A tyrosine flanked by aspartates sits at the centre of this site on a monooxygenase from Actinomycetota, between a hydrophobic patch and a run of acidic residues. The binder was an antibody Fv.

Target sequence: MTATREVGVDLQESGEDVRRMVTAIEKDNPGMRVTHLPGLIKVNSPGKLVIKRETIEDELGREWETHEFQLSIVSYYGNISDYDDDEIVISWDH

Starting Fv: VH: QVQLVQSGAEVKKPGSSVKVSCKASGYTFTGFPISWVRQAPGQGLEYLGIILPIYDVANYNEKFKGRVTITADKSTSTAYMELSSLRSEDTAVYYCARFANGRRAEEDGTAVWGQGTMVTVSS VL: DVVMTQSPLSLPVTLGQPASISCRSSQSLVREYGNPKLYWFQQRPGQSPRRLIYEVSYRDSGVPDRFSGSGSGTDFTLKISRVEAEDVGVYYCMQKLGLQKTFGQGTKLEIK

In silico complex, binder last:
């Protein structure tokens, strides 16, 4: 029996902001798993990972743009199935 | 201040290829997707595809599958659209565009179009 | 595979009168969260397109308040409360679903 194909991102551990972003992402992605490694935060989600601007802004307490997410990403796995000002979606859909 | 400046008009023969460039300035190039849209003379707008420069990920309109290739060069802040196996029906003005939501009342929130590149396919 | 259908395709209007353009999608644009990704563009003769409305009803910066957008589900409308001479051109709706985009056929607005 094959487990659900996961998607994910590896984020550079760069301080409190990235940890708050992970909290926001957890709120939007039920079933997500977080693994803390030296200098790195691994985020894994079954099938789909959604990064929502509004939730991240709420956690940071300030304005934030989806294009700023690129500053935190080390790598990702899955397909980028949506990308705009409101959200980034990683899934196995095209 | 945000600008997309495209390469000049081209005249091509059927069966050849064309590569149109789109140089971005006034914003962080890798932060926003670039879309490509064309318009045949007297016709409406038709979506070709998109590039996400930071991820080097392209996605295409199925109608052009196998004929269109969209790429980006981060070092020059330039996107490219290449259309192969040209036909007379491919005669059109080709646009690049950056579609950002205007959710914030700032220059980042405006849609910006290139000036267009006329590609004429004739024998 | 979303098809966007505009009506009318040709819209002659008397200066100062209202205009209304309809756009219908072949699929619901309702999302679990966030507004439908439905946009309106204006293309004046000889120019690149210009965005007027994003996410159904939000006007872009510099767009006069005589332009308004509305709708939900599959049915969307662009209204011009009082047409001015500068409004001549072709109007397109566009939807975004993931990374795919689809334009309507366009509505040519002319002063009669």
């Amino acid at each position: 029996m094959t487990a659900t194909r996961e998607v994910g991102v590896d984020l550079q551990e760069s301080g409190e902001d990235v940890r708050r972003m992970v909290t926001a992402i957890e709120k939007d992605n039920p079933g997500m798993r977080v693994t803390h490694l030296p200098g790195l935060i691994k985020v894994n989600s079954p099938g789909k990972l959604v990064i929502k601007r509004e939730t991240i802004e709420d956690e940071l307490g300030r304005e934030w743009e989806t294009h700023e997410f690129q500053l935190s990403i080390v790598s990702y796995y899955g397909n980028i199935s949506d990308y705009d000002d409101d959200e980034i979606v990683i899934s196995w859909d095209h | 201040q945000v600008q997309l400046v495209q390469s000049g008009a081209e005249v091509k023969k059927p069966g050849s290829s064309v590569k149109v460039s789109c140089k971005a300035s006034g914003y962080t190039f890798t932060g926003f997707p670039i879309s490509w849209v064309r318009q045949a003379p007297g016709q409406g707008l038709e979506y070709l595809g998109i590039i996400l420069p930071i991820y080097d990920v392209a996605n295409y309109n199925e109608k052009f599958k196998g004929r269109v290739t969209i790429t980006a060069d981060k070092s020059t802040s330039t996107a490219y659209m290449e259309l192969s196996s040209l036909r007379s029906e491919d005669t059109a003005v080709y646009y690049c565009a950056r579609f950002a939501n205007g959710r914030r009342a700032e220059e980042d929130g405006t849609a910006v179009w290139g000036q267009g590149t006329m590609v004429t396919v004739s024998s | 595979d979303v098809v966007m259908t505009q009506s009318p395709l040709s819209l002659p209007v008397t200066l100062g009168q209202p205009a209304s353009i309809s756009c219908r999608s072949s699929q619901s644009l309702v999302r679990e969260y966030g507004n439908p990704k439905l946009y309106w563009f204006q293309q004046r003769p000889g120019q690149s397109p210009r965005r007027l409305i994003y996410e159904v009803s939000y006007r872009d910066s510099g767009v006069p308040d005589r332009f308004s957008g509305s709708g939900s589900g599959t049915d969307f409308t662009l209204k011009i409360s009082r047409v001015e001479a500068e409004d001549v051109g072709v109007y397109y709706c566009m939807q975004k679903l993931g990374l795919q985009k689809t334009f309507g056929q366009g509505t040519k607005l002319e002063i009669k």

All structures here were computed, and the effect of each substitution was inferred from those predictions rather than measured. Binder residues are marked HC (heavy chain) or LC (light chain) and numbered sequentially along each chain; unmarked residues belong to the target.

## HC L52D and HC N101L

This pair scored far below the starting design. In CDR-H2, HC L52 had rested against I80 and Y83, while HC N101 in CDR-H3 had hydrogen-bonded to D85 and D86. The mutant could not be placed reliably, so its contacts are unknown. Burying a carboxylate against the hydrophobic patch may have been costly, but the two substitutions were not tested separately.

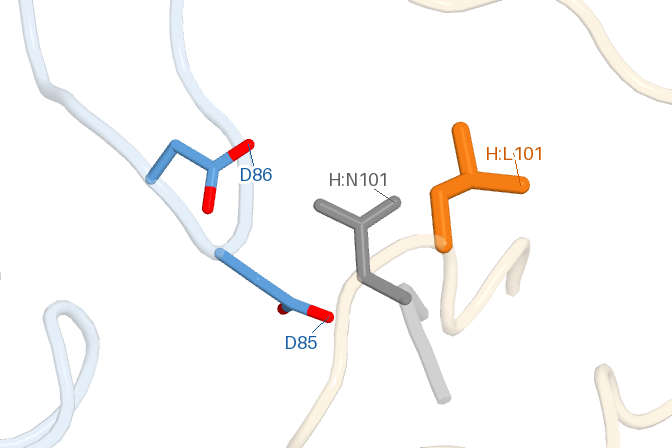
HC N101L near D85 and D86, with the mutant laid onto the earlier pose, the old side chain in gray, the new one in orange and target residues in blue. These views use one predicted model apiece and draw its polar contacts as dashes; some don't hold up in repeat predictions, and the text doesn't count them.

## HC P33F and HC R103N

Together these underperformed the start in silico. Phenylalanine in CDR-H1 met Y83 as proline had. In CDR-H3, asparagine gave up the arginine's salt bridge to D86, avoided its like-charge approach to R53 and made a backbone hydrogen bond to D85. Elsewhere LC R31 gained salt bridges, but HC L52 lost its packing against I80 and LC K96 its packing against D84. Either substitution could have been responsible.

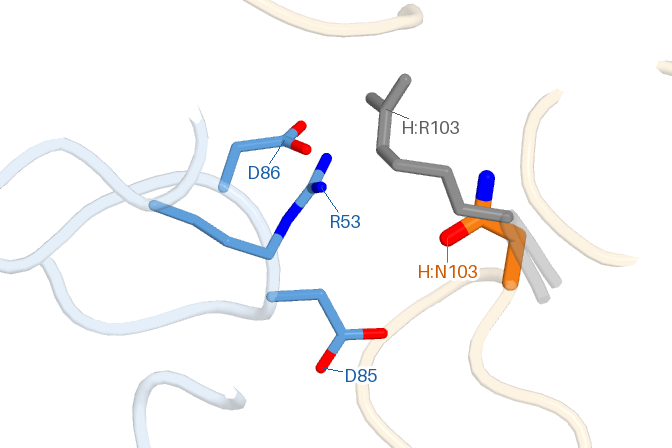
HC R103N beside target R53, D85 and D86.

## HC G31D

HC G31D was predicted to improve binding and was carried forward. The CDR-H1 glycine had only grazed H67, Q70 and Y83, whereas aspartate lay against the helical H67. Giving that histidine a polar partner probably outweighed the loss of a hydrogen bond from HC R104 to the W64 backbone.

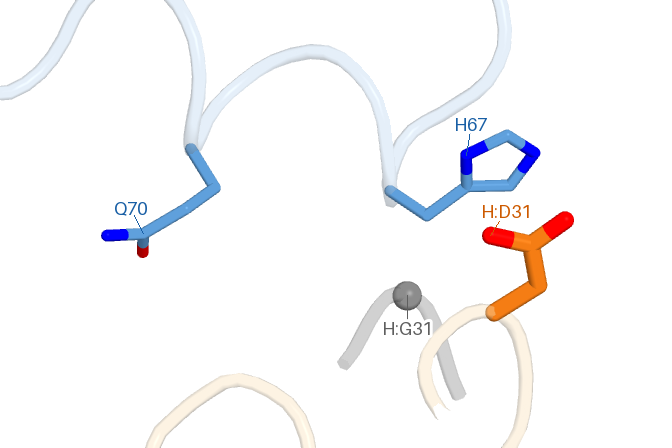
HC G31D with target H67 and Q70.

## HC N101W

With HC N101W, the mutant scored level with the best design so far and was not kept. Tryptophan retained the backbone hydrogen bond to D85 but lost the asparagine's packing there and its hydrogen bond to D86. Those side-chain contacts therefore seemed to contribute little.

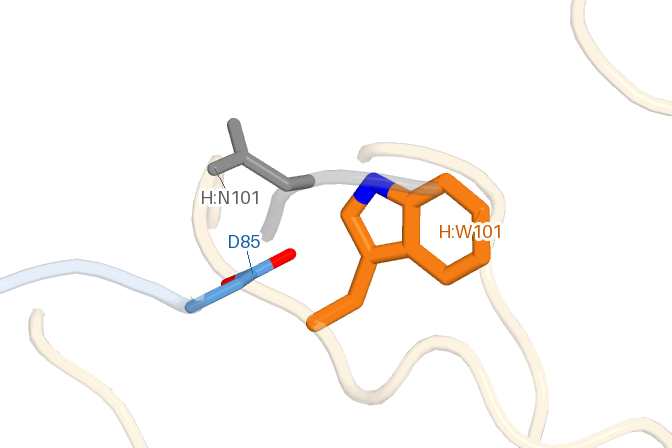
HC N101W near target D85, with the old binder laid onto the new pose.

## HC L52I

The HC L52I mutant outperformed the best design so far in silico and replaced it. Leucine had touched both I80 and Y83, while isoleucine touched only Y83, so the contacts alone do not explain the gain. A β-branched side chain may have fitted CDR-H2 better while keeping the position hydrophobic.

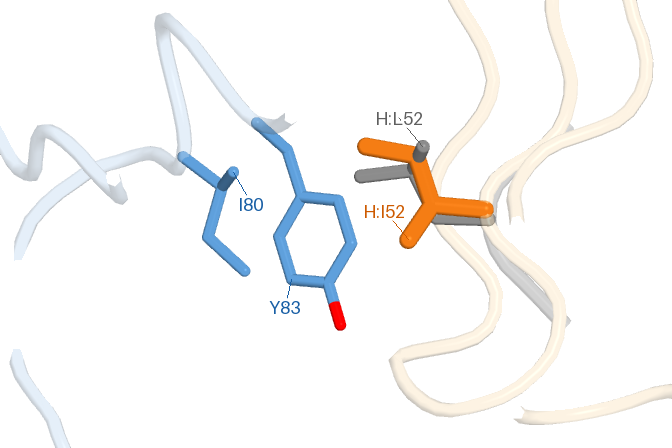
HC L52I next to target I80 and Y83.

## HC Y55L

HC Y55L was predicted to impair binding severely. The CDR-H2 tyrosine had spanned Q70, I73, Y76, I80 and Y83, of which leucine reached only I80 and Y83. Contacts also lapsed between HC I54 and H67, HC N101 and D86, and HC R104 and E65. Hydrophobicity alone was apparently insufficient, and the patch seemed to need the reach of a broad ring.

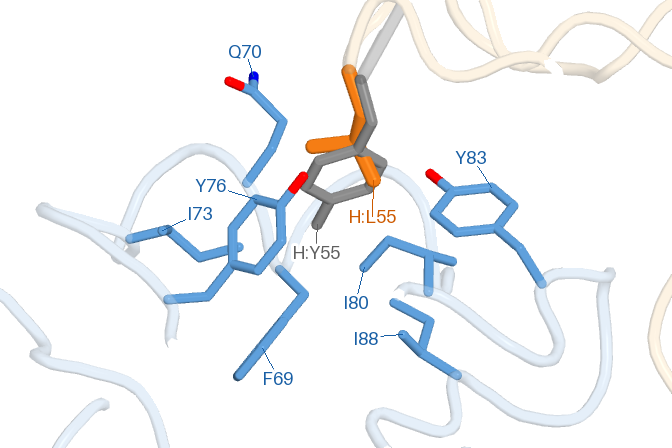
HC Y55L among target Q70, I73, Y76, I80 and Y83.

## HC D108V and HC T110G

This CDR-H3 pair scored above the best design so far, and both substitutions were retained. Neither position made a lasting contact with the target before or after. However, HC R103 exchanged its salt bridge to D86 for bridges to E57 and E63, and HC N101 lost its D85 packing and D86 hydrogen bond. The benefit was probably indirect, through a reshaped loop or less negative charge facing an acidic target, and cannot be assigned to either substitution alone.

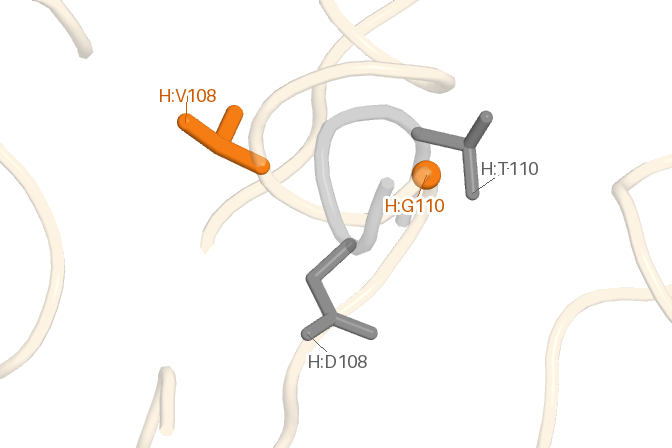
HC D108V and HC T110G, with no target residue near enough to be drawn.

## HC R104P and LC L99F

The double mutant scored far below the best design so far. HC R104 had leaned on E65 and hydrogen-bonded to H67, and proline did neither. In CDR-L3, phenylalanine kept the leucine's contacts with S81, D82 and Y83 and added I80. Meanwhile HC I54 left H67, and HC Y55 lost its hydrogen bond to the Q70 backbone. Proline may have distorted CDR-H3, or the added ring may have crowded the hydrophobic patch.

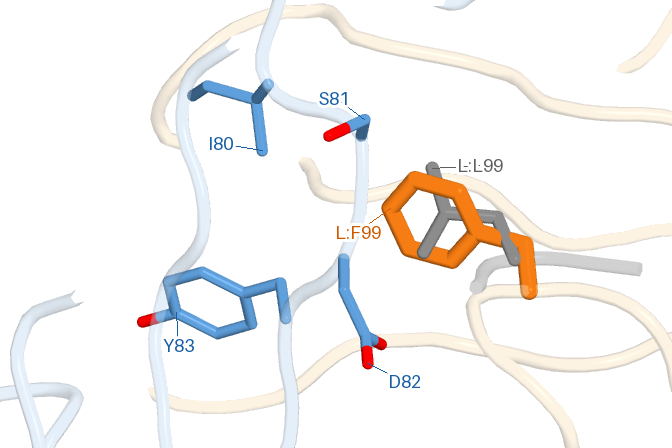
LC L99F alongside target I80, S81, D82 and Y83.

## HC Y55F

Predicted binding was essentially unchanged by HC Y55F, and tyrosine stayed. Phenylalanine could not hydrogen-bond to the Q70 backbone but still covered Q70, I73, Y76, I80 and Y83. Set beside the leucine mutant, this suggested that the ring mattered much more than its hydroxyl.

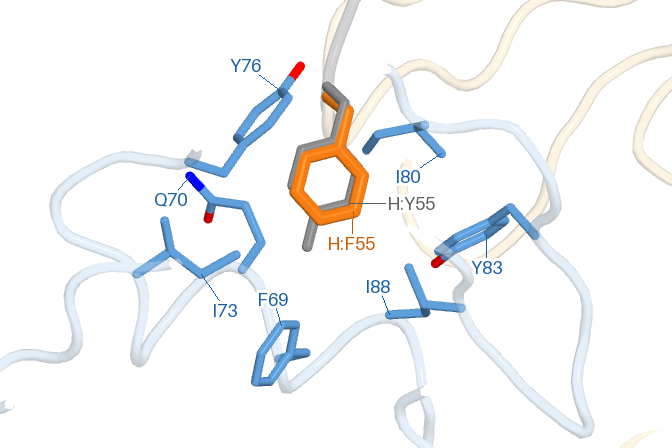
HC Y55F facing target Q70, I73, Y76, I80 and Y83.

## HC R104N and LC R31E

These two substitutions roughly matched the best design so far in silico and were not adopted. Asparagine replaced the arginine's contacts with a hydrogen bond to E65. In CDR-L1, the charge reversal removed a salt bridge to E87, and LC Y33 also let go of that residue. Neither arginine appeared essential, so lost charge alone was unlikely to explain the earlier result with HC R104P.

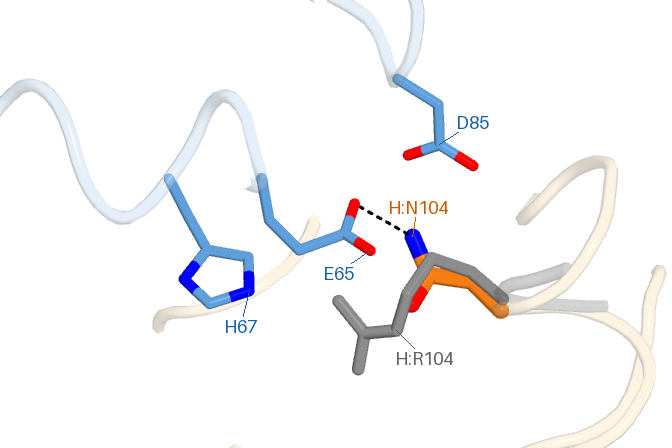
HC R104N with target E65, H67 and D85.

## LC Y33W

LC Y33W made no clear difference to predicted binding and was set aside. The CDR-L1 tyrosine had lain against K52 and E87 and hydrogen-bonded to the latter. Tryptophan kept the packing and extended it to D86 but lost the hydrogen bond, perhaps an even trade.

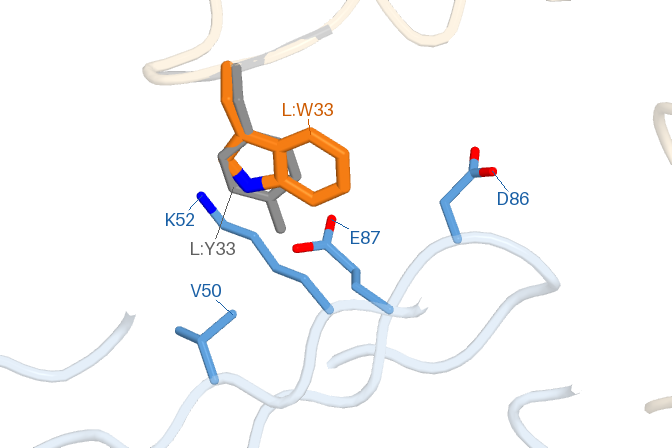
LC Y33W near target V50, K52, D86 and E87.

## HC D31E and HC N101D

This mutant scored on a par with the best design so far, which stayed in place. Glutamate still touched H67, but neither it nor HC R104 hydrogen-bonded to the histidine any longer, and HC E107 came near the like-charged E65. HC D101 preserved the bond to D85, as might be expected for a contact made through the backbone.

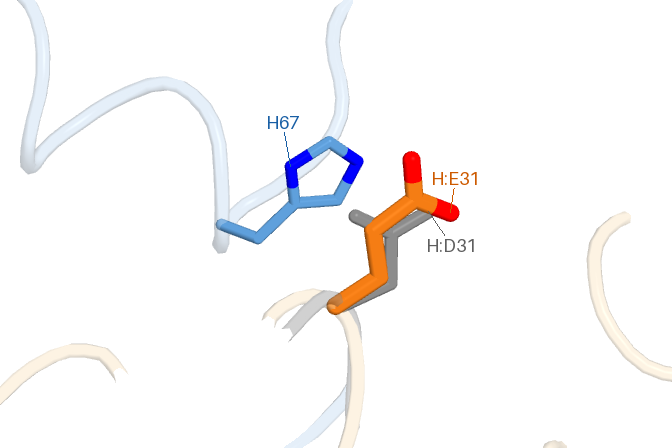
HC D31E beside target H67.

## HC I54V

Shortening this CDR-H2 side chain with HC I54V left predicted binding about the same, and isoleucine was kept. Valine remained against Q70 but no longer reached H67, suggesting that the latter contact was a minor one.

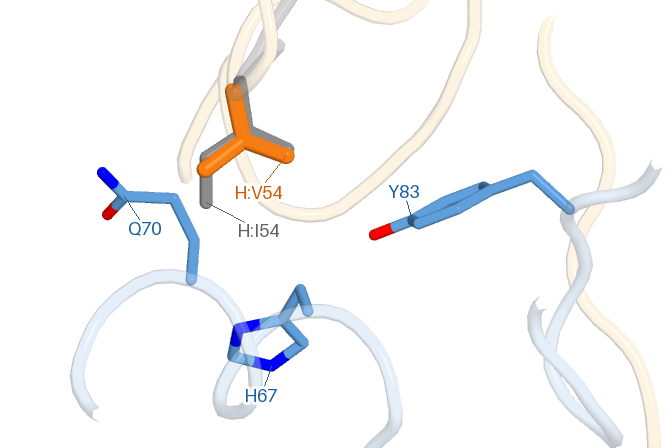
HC I54V with target H67, Q70 and Y83.

## HC Y55F and LC G98K

The combination underperformed the best design so far in silico. Phenylalanine again kept the ring contacts without the Q70 hydrogen bond. In CDR-L3, glycine had brushed S81 and D82, whereas lysine found no stable partner, and HC I54 lost contact with H67. Because HC Y55F alone had been neutral on the same background, LC G98K was the likelier cause. The loop may need glycine's small size or flexibility.

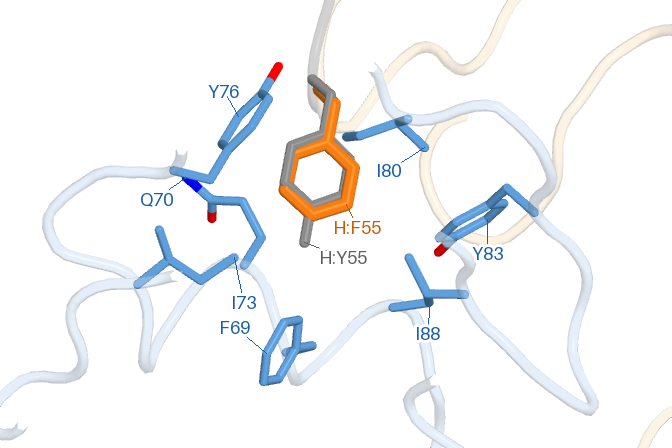
HC Y55F surrounded by target Q70, I73, Y76, I80 and Y83.

## HC D31E

On its own, HC D31E scored about the same as the best design so far and was not carried forward. The longer side chain stayed against H67 without the aspartate's hydrogen bond. Occupying the space beside the histidine thus seemed more important than that particular bond.

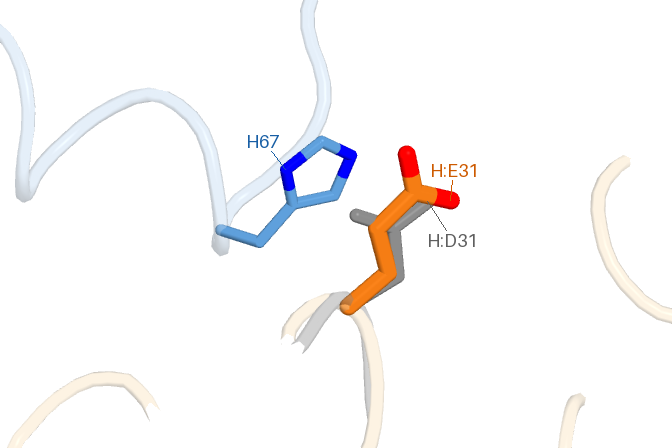
HC D31E next to target H67.

## What the target wants

The best design overall carried HC G31D, HC L52I, HC D108V and HC T110G. It scored far above the start, and its interface was predicted with confidence.

Final Fv: VH: QVQLVQSGAEVKKPGSSVKVSCKASGYTFTDFPISWVRQAPGQGLEYLGIIIPIYDVANYNEKFKGRVTITADKSTSTAYMELSSLRSEDTAVYYCARFANGRRAEEVGGAVWGQGTMVTVSS VL: DVVMTQSPLSLPVTLGQPASISCRSSQSLVREYGNPKLYWFQQRPGQSPRRLIYEVSYRDSGVPDRFSGSGSGTDFTLKISRVEAEDVGVYYCMQKLGLQKTFGQGTKLEIK

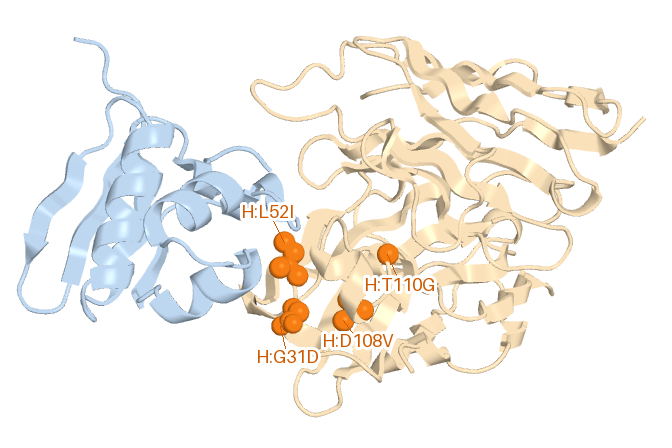
The final complex, with the target in pale blue, the binder in pale orange and side chains that differ from the start as orange spheres.

The predictions favored a hydrophobic core around Y83. This meant an aromatic ring, tyrosine or phenylalanine, at HC 55 and isoleucine over leucine at HC 52, with HC P33 and LC L99 also meeting Y83. Along the neighbouring helix, they favored aspartate or glutamate over glycine at HC 31 beside H67, and accepted isoleucine or valine at HC 54 against Q70.

Around that core, the best model paired basic side chains with the target's acids: HC R103 with E57, E63 and E65, LC K37 with D84 and D86, and LC K96 with D82 and D84, although neither lysine was varied. Valine at HC 108 and glycine at HC 110 were favored as a pair without steady target contact. HC 101 tolerated tryptophan or aspartate, and LC 33 tolerated tryptophan.

The clearest thing to avoid was trading the HC 55 ring for leucine, and lysine at LC 98 was probably unfavorable despite the acidic surface nearby. The predictions also disfavored HC L52D with HC N101L, HC P33F with HC R103N, and HC R104P with LC L99F, each tested only as a pair.